# A minibinder on a Comamonadaceae tail assembly chaperone

The binder covers a surface of this Comamonadaceae tail assembly chaperone made of strands, a proline-bearing loop and neighbouring helices, where exposed nonpolar side chains lie among charged ones. All structures and binding outcomes here are computed, not measured.

Target: MAVVLTRSPAYWADAFYVIPDQPGKPIVIDFQLRFKHLKKTERKELDQRLEVNARRYRERLQAISEGKADPGFTPEILDKEVLDLVLVDWSGFQDEGGSPAIYTPAARAQLVEDFPGIEAAFIASYLQSRDPDQKREAAAKNSEVPSGTT

Starting binder, 94 residues: MKKNKDKDKEEMLKELLKLIKEFKKVFKEAKEKYEEKIKNSDDDSKISKKRAKMVDRIDYNFPQMPNFFDEDPEATLRIIKALIILLEELLKAS

In silico complex, binder last:
């Protein structure tokens, strides 16, 4: 098939968000997100920035574990910025009238006010959607082998 | 008290580190359980595959929380605790 240079293909992926419920079982909200395929160079640049985030946070946690003062965390890229780049649609949300909510960045900002941390769940869905073999090393991507502390 | 904001955040960061260690332990157990069940090709393989998929979905969610911690540390801790509870439910399932 010929590749359309001015058009990025888009695809649907499953996602979920967990609402902690007290007391009792966490509530799982399932929905779908539509992402665009990044060009090869765009994806490499994004992945480099995401790896900087992971390294900086790991260094922060290492400092805390050693009893040092919190060095803080300055993200190289924000979740909002990633989603502005790749997220183009959603399904499974309703507006106040009970009709399907239309995806816009403004609607996403409103959703974030109601569901803390939901943009991290969107990022998780995006990263998983790029790995058609779910056995990819997601569990090891930001971690060393556990130190055995129990 | 207002002067203890940095102290509260540092204490929550220590709690986050504790939860990260707990998550990794519970995740390893859940992952090994469902890999073993699928490898053995038992008669419940359909249910085991669905549960293995959920373990993988949880694993993709967990590493994304660091970017959110500074915005809302308490919510971050609650979400991670909820993810651990989901893994523990998968470990208890037959």
């Amino acid at each position: 098939m010929a590749v359309v240079l001015t058009r990025s293909p888009a695809y649907w992926a499953d996602a979920f968000y967990v609402i902690p419920d007290q007391p009792g079982k966490p509530i799982v909200i399932d929905f779908q997100l539509r992402f665009k395929h990044l060009k090869k160079t765009e994806r490499k640049e994004l992945d480099q920035r995401l790896e900087v985030n992971a390294r900086r946070y790991r260094e922060r946690l290492q400092a805390i574990s050693e009893g040092k003062a919190d060095p803080g965390f300055t993200p190289e890229i924000l979740d909002k910025e990633v989603l502005d780049l790749v997220l183009v649609d959603w399904s499974g949300f309703q507006d106040e009238g009970g009709s399907p909510a239309i995806y816009t960045p403004a609607a996403r900002a409103q959703l974030v006010e109601d569901f803390p941390g939901i943009e991290a769940a969107f990022i998780a869905s995006y990263l998983q959607s790029r790995d058609p073999d779910q056995k990819r090393e997601a569990a090891a991507k930001n971690s060393e082998v556990p130190s055995g502390t129990t | 008290m207002k002067k203890n904001k940095d102290k509260d955040k540092e204490e929550m960061l220590k709690e986050l580190l504790k939860l990260i260690k707990e998550f990794k332990k519970v995740f390893k157990e859940a992952k090994e359980k469902y890999e073993e069940k699928i490898k053995n090709s038992d008669d419940d393989s359909k249910i085991s595959k669905k549960r293995a998929k959920m373990v993988d979905r949880i694993d993709y969610n967990f590493p994304q929380m660091p970017n959110f911690f500074d915005e809302d540390p308490e919510a971050t801790l609650r979400i991670i605790k909820a993810l651990i509870i989901l893994l523990e439910e998968l470990l208890k399932a037959s």

Binder helix 1 lies against target R60 to S65. Helix 2 runs across target F16 and the A120 to Q128 helix, while helix 3 covers target V18, P20 and P26. Each round makes swaps in the reference, the best binder so far.

## Helix 2 and its surroundings

Round 1 looks at D56L/F69Y, and the predicted call is reduced binding. Binder D56 grazes target Q128 and Q134, whereas leucine grazes only Q128. At position 69, either ring just brushes target R60. Such faint contacts do not explain the loss, and the starting design remains the reference.

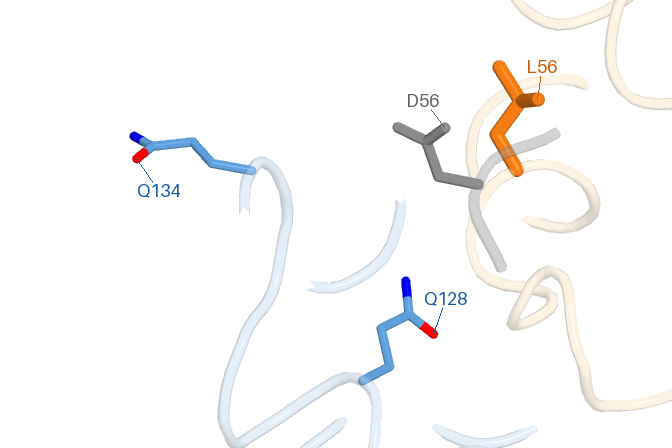
D56L near target Q128 and Q134, with the old side chain gray, the new one orange and target residues blue. Throughout, dashed lines are the polar contacts of just the one model drawn; a bond that most other predictions lack is treated as absent in the text.

Round 2 modifies the binder through D56T/Y60L, and predicted affinity falls. Binder Y60 rests on target L127 and Q128 and hydrogen-bonds to D131. Leucine, shorter and without a hydroxyl, keeps only Q128. That is the likelier cost, since T56 merely gives up a faint touch on target Q134.

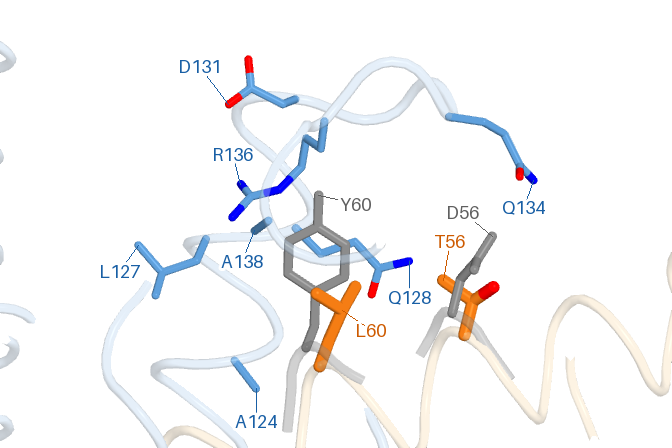
Y60L and D56T, with target L127, Q128, D131 and Q134.

Round 3 examines R57T/I85N, and modelled binding is about the same. Binder R57 lies on target F16, hydrogen-bonds to the A15 backbone and forms a salt bridge with D30. Threonine keeps F16 and adds A124, while binder K50 takes over the bridge, perhaps compensating. Position 85 trades nonpolar contact with target P26 for a hydrogen bond to the G24 backbone. Neither swap is kept.

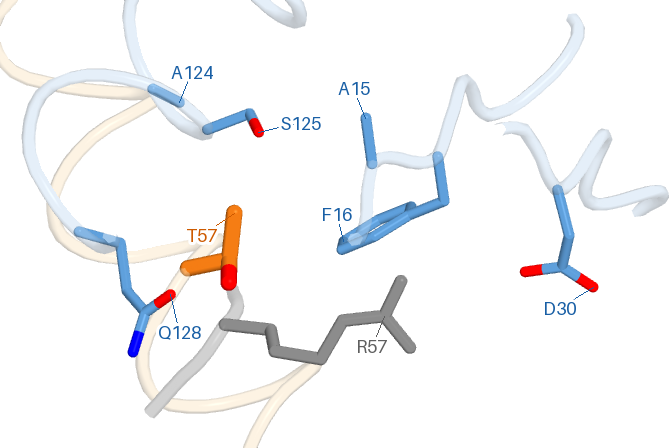
R57T, with target A15, F16, D30 and A124.

In round 4, the entry for I20W/F68N lists an unfavorable predicted effect. Binder F68 covers target P116 and G117, a flat patch suited to a ring. Asparagine instead hydrogen-bonds to target D79, and W20 loses isoleucine's slight touch on target L61. The pose shifts and helix 1 loses contact with target S65 and D70, for which either swap could be responsible.

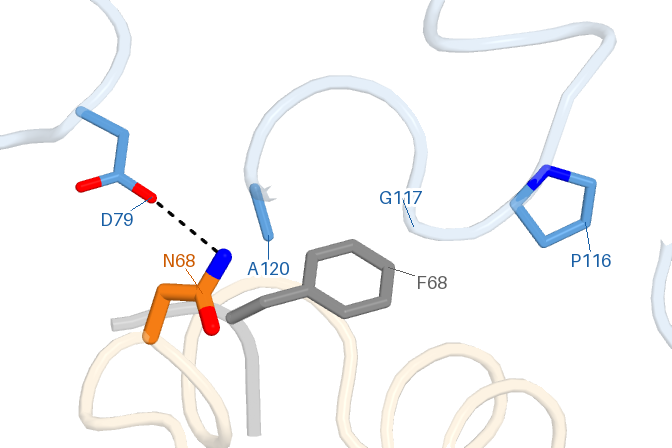
F68N, with target D79, P116 and G117.

Round 5, L13V/Y60L against the target: predicted unfavorable. Binder L13 spans target R60, I64 and D70, but the smaller valine reaches only I64. L60 again loses target L127 and D131, and binder M54 and L83 leave target F16. Y60L is never tested alone, though a repeated decline suggests the tyrosine matters.

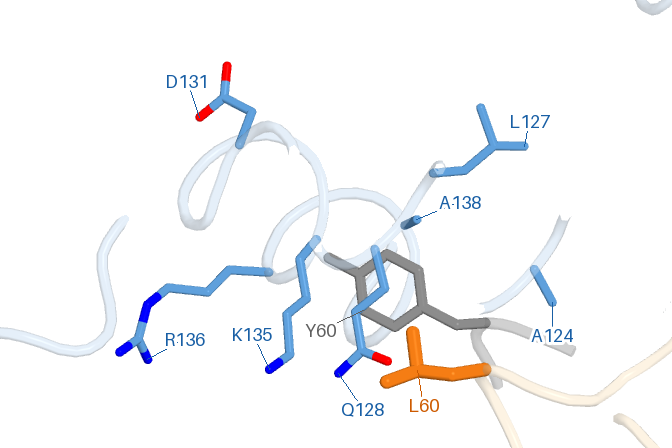
Y60L, with target L127, Q128 and D131.

Round 6 looks at K14Y/R57L, which is predicted to reduce binding. Binder Y14 settles against target I64, which lysine only skims. L57 contacts target F16 and Q128 but loses the A15 hydrogen bond and D30 salt bridge. Unlike in round 3, no lysine replaces the bridge, which may explain the difference.

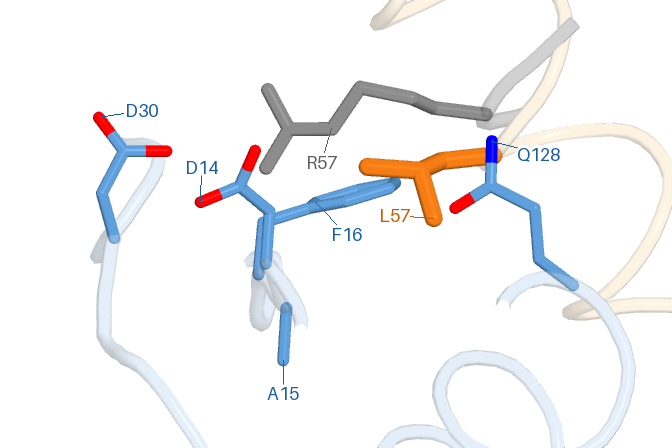
R57L, with target A15, F16, D30 and Q128.

## The target's strands and proline-bearing loop

Round 7 modifies the binder through D56K/A82H, and predicted affinity rises. Binder K56 forms a salt bridge with target D133, an option unavailable to aspartate, leucine or threonine. H82 keeps alanine's contacts with target V18 and P26, reaches P20 and hydrogen-bonds to the Q22 backbone. A ring with polar nitrogens seems to suit this loop, though the swaps' shares cannot be separated. Both enter the reference.

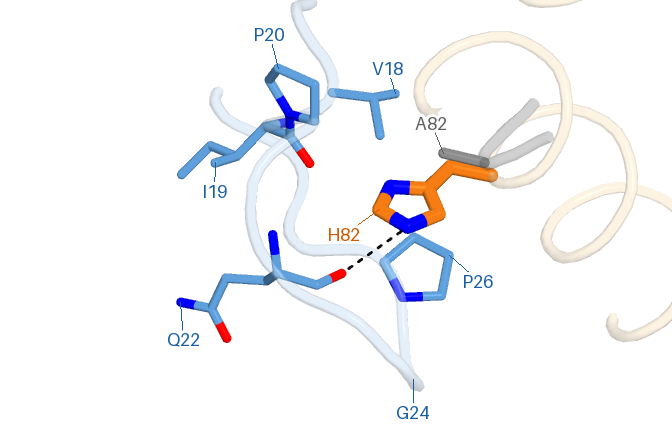
A82H, with target V18, P20, Q22 and P26.

Round 8 examines K14F/L83F, leaving computed binding essentially unaffected. Binder F14 leans on target I64, and F83 adds target V18 to leucine's contact with F16. Meanwhile, binder M65 leaves target A120 and A121. The larger rings fit without evident net benefit, and the reference stands.

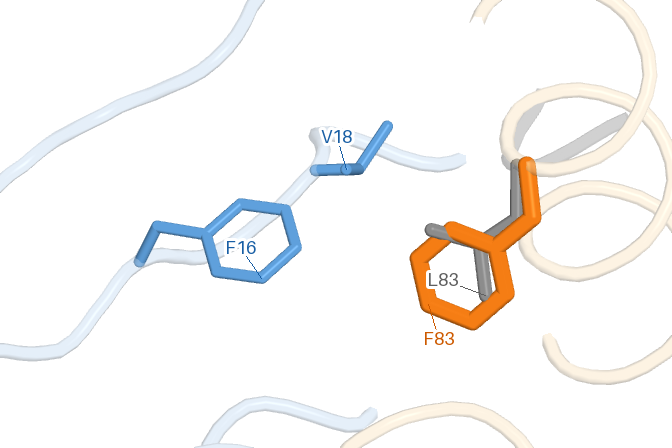
L83F, with target F16 and V18.

In round 9, the entry for N61S/I79V lists a strongly unfavorable predicted effect. Binder N61 spans target F16 and A124, but serine reaches only F16. V79 retains isoleucine's contact with target P20. Binder M54 also leaves target F16, and M65 leaves A120 and A121. Shortening position 61 probably loosens the centre of the interface, although it is not tested alone.

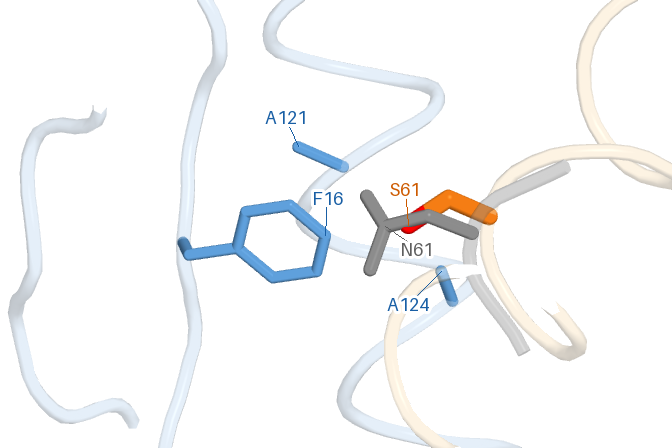
N61S, with target F16, A121 and A124.

## The target's helices and the P116 loop

Round 10, P63Q/N67F against the target: predicted favorable. In the reference, binder N67 only brushes target Y57, F73 and D79. Phenylalanine nestles among target N53, A54, Y57 and F73, giving aromatic neighbours a nonpolar partner. Binder N61 also gains a hydrogen bond to the target F16 backbone. Position 63 makes no lasting contact either way, so F67 is the apparent contributor, but removing a helix proline could help indirectly. Both swaps join the reference.

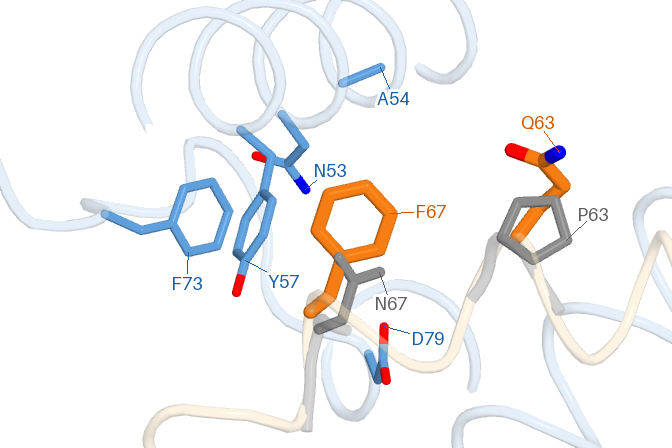
N67F and P63Q, with target N53, A54, Y57 and F73.

Round 11 looks at L17I/K53Y, and the predicted call is no real change. Binder I17 keeps leucine's contacts with target L61 and I64 but loses S65. Y53 hydrogen-bonds to target D14 and rests on Q134, which lysine only grazes. Gain and loss may cancel, and neither swap is kept.

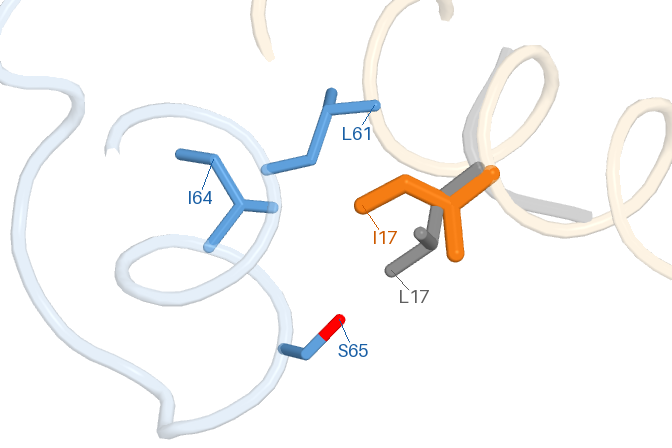
L17I, with target L61, I64 and S65.

Round 12 modifies the binder through F68Y/A75V, and predicted affinity holds steady. Binder Y68 preserves the ring's seat on target P116 and G117 and adds a hydrogen bond to the G117 backbone. V75 extends alanine's contact with target P20 to P116. The additions bring no clear benefit, so the reference stays.

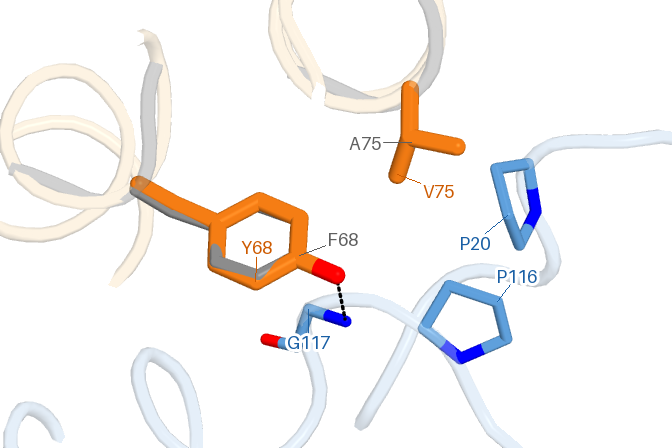
F68Y and A75V, with target P20, P116 and G117.

Round 13 examines L16N/N61D, and predicted binding is greatly diminished. The model cannot place this binder reliably, so only the old contacts are informative. Binder L16 rests on target Y57, and N61 sits between target F16 and A124. Aspartate cannot donate asparagine's hydrogen bond to the F16 backbone and would bring charge into nonpolar surroundings. N16 is also less hydrophobic than leucine, so either swap could do the damage.

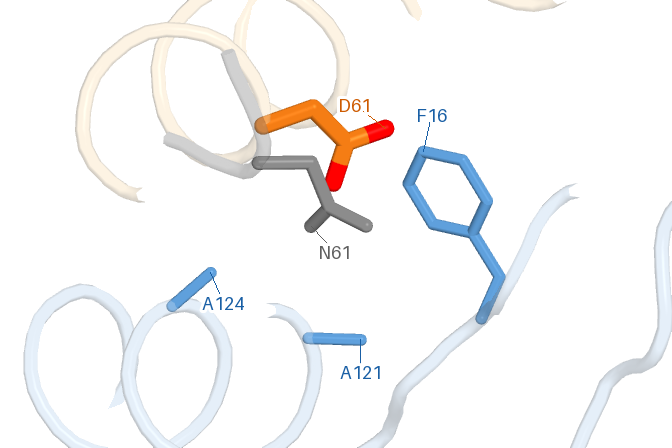
N61D laid onto the earlier design's pose, with target F16, A121 and A124.

In round 14, the entry for L16I/D70R lists a strongly unfavorable predicted effect. Binder D70 forms a salt bridge with target R60, whereas arginine reverses the charge and lies against target F73. I16 loses leucine's contact with target Y57. Binder N61 also loses its backbone hydrogen bond, and binder E71 comes near the like-charged target E119. Both swaps plausibly contribute.

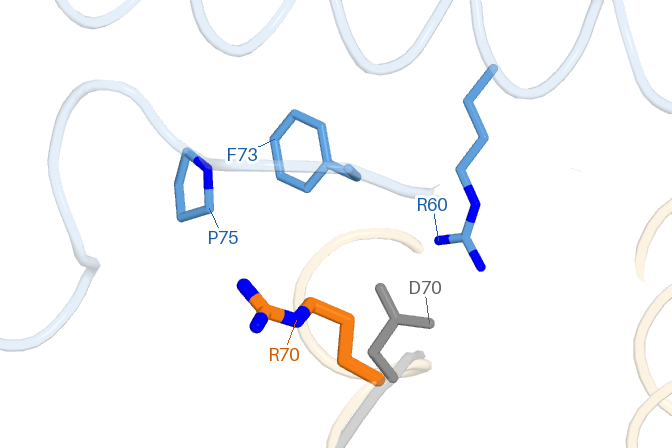
D70R, with target R60 and F73.

Round 15, F69L/D72Y against the target: no appreciable predicted effect. Binder position 69 stays marginal, with leucine brushing target Y57 but no longer R60. Y72 covers target P116, which aspartate only skims, while binder F68 moves off P116 toward target D79, E119 and A120. One ring seems simply to replace another, and the reference is retained.

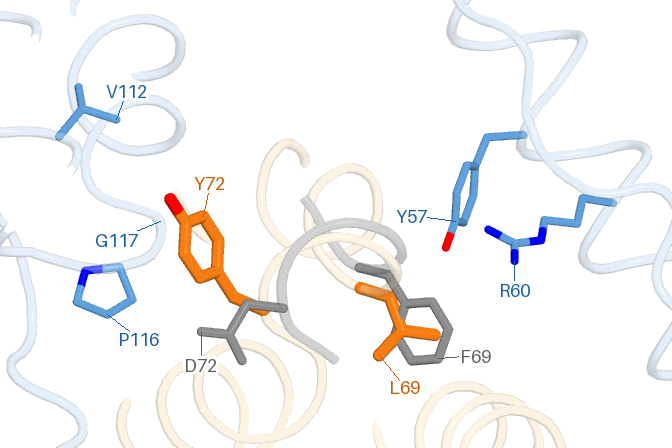
D72Y and F69L, with target Y57, R60 and P116.

Round 16 looks at Q64D/D70S, and the predicted call is weaker binding. Binder Q64 lies along target A120, I123 and A124. Aspartate loses A124 and places a negative charge near target D79. S70 still hydrogen-bonds to target R60 but cannot form a salt bridge. Together with round 14, this suggests a preference for an acid at position 70, though neither round isolates it.

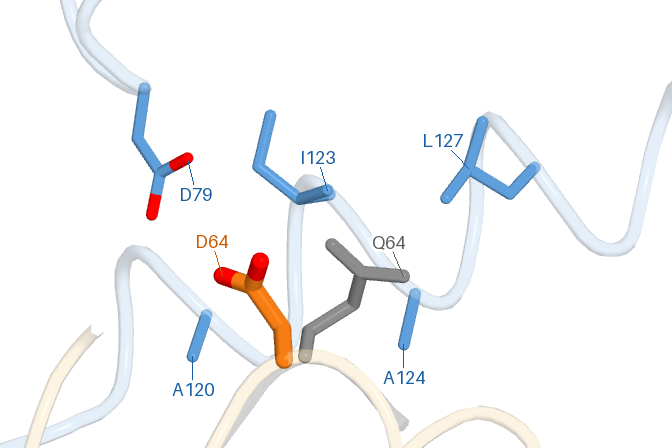
Q64D, with target D79, A120, I123 and A124.

## What the target wants

The best design is the round 10 reference, carrying D56K/P63Q/N67F/A82H, and is predicted to bind far better than the start.

Final binder: MKKNKDKDKEEMLKELLKLIKEFKKVFKEAKEKYEEKIKNSDDDSKISKKRAKMVKRIDYNFQQMPFFFDEDPEATLRIIKHLIILLEELLKAS

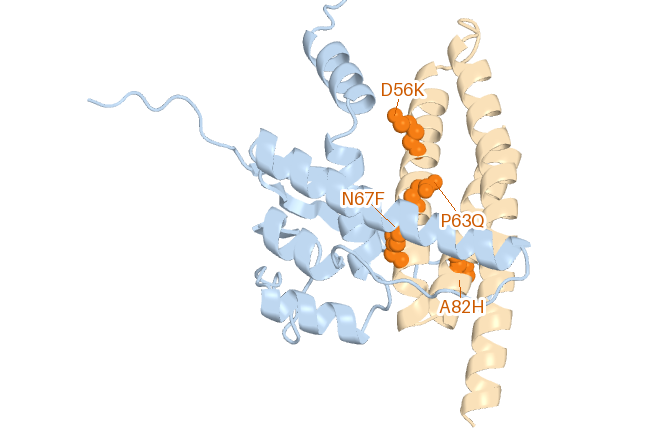
The final complex, with the target pale blue, the binder pale orange and side chains that differ from the start as orange spheres.

With every swap tested in a pair, these preferences remain inferences. At the centre, the predictions favor binder N61 against target F16 and A124, a neutral Q64 beside it, and Y60 reaching target L127 and D131. They favor rings on either side: F67 by target Y57 and F73, phenylalanine or tyrosine at 68 over target P116 and G117, and H82 against the target loop from P20 to P26. Binder L13 and L16 supply nonpolar contact with the target helix bearing Y57 and I64.

Among charges, the predictions favor an acid at binder position 70 facing target R60, and a basic partner, such as R57, for target D30. K56 is carried forward, although its bridge to target D133 is not evident in the final model.

The predictions disfavor shortening positions 13, 60 or 61, putting aspartate at 61 or 64, replacing L16, removing the ring at 68 and reversing the charge at 70. Extra bulk at 14, 53, 72, 75 or 83 adds contacts without a predicted gain in binding.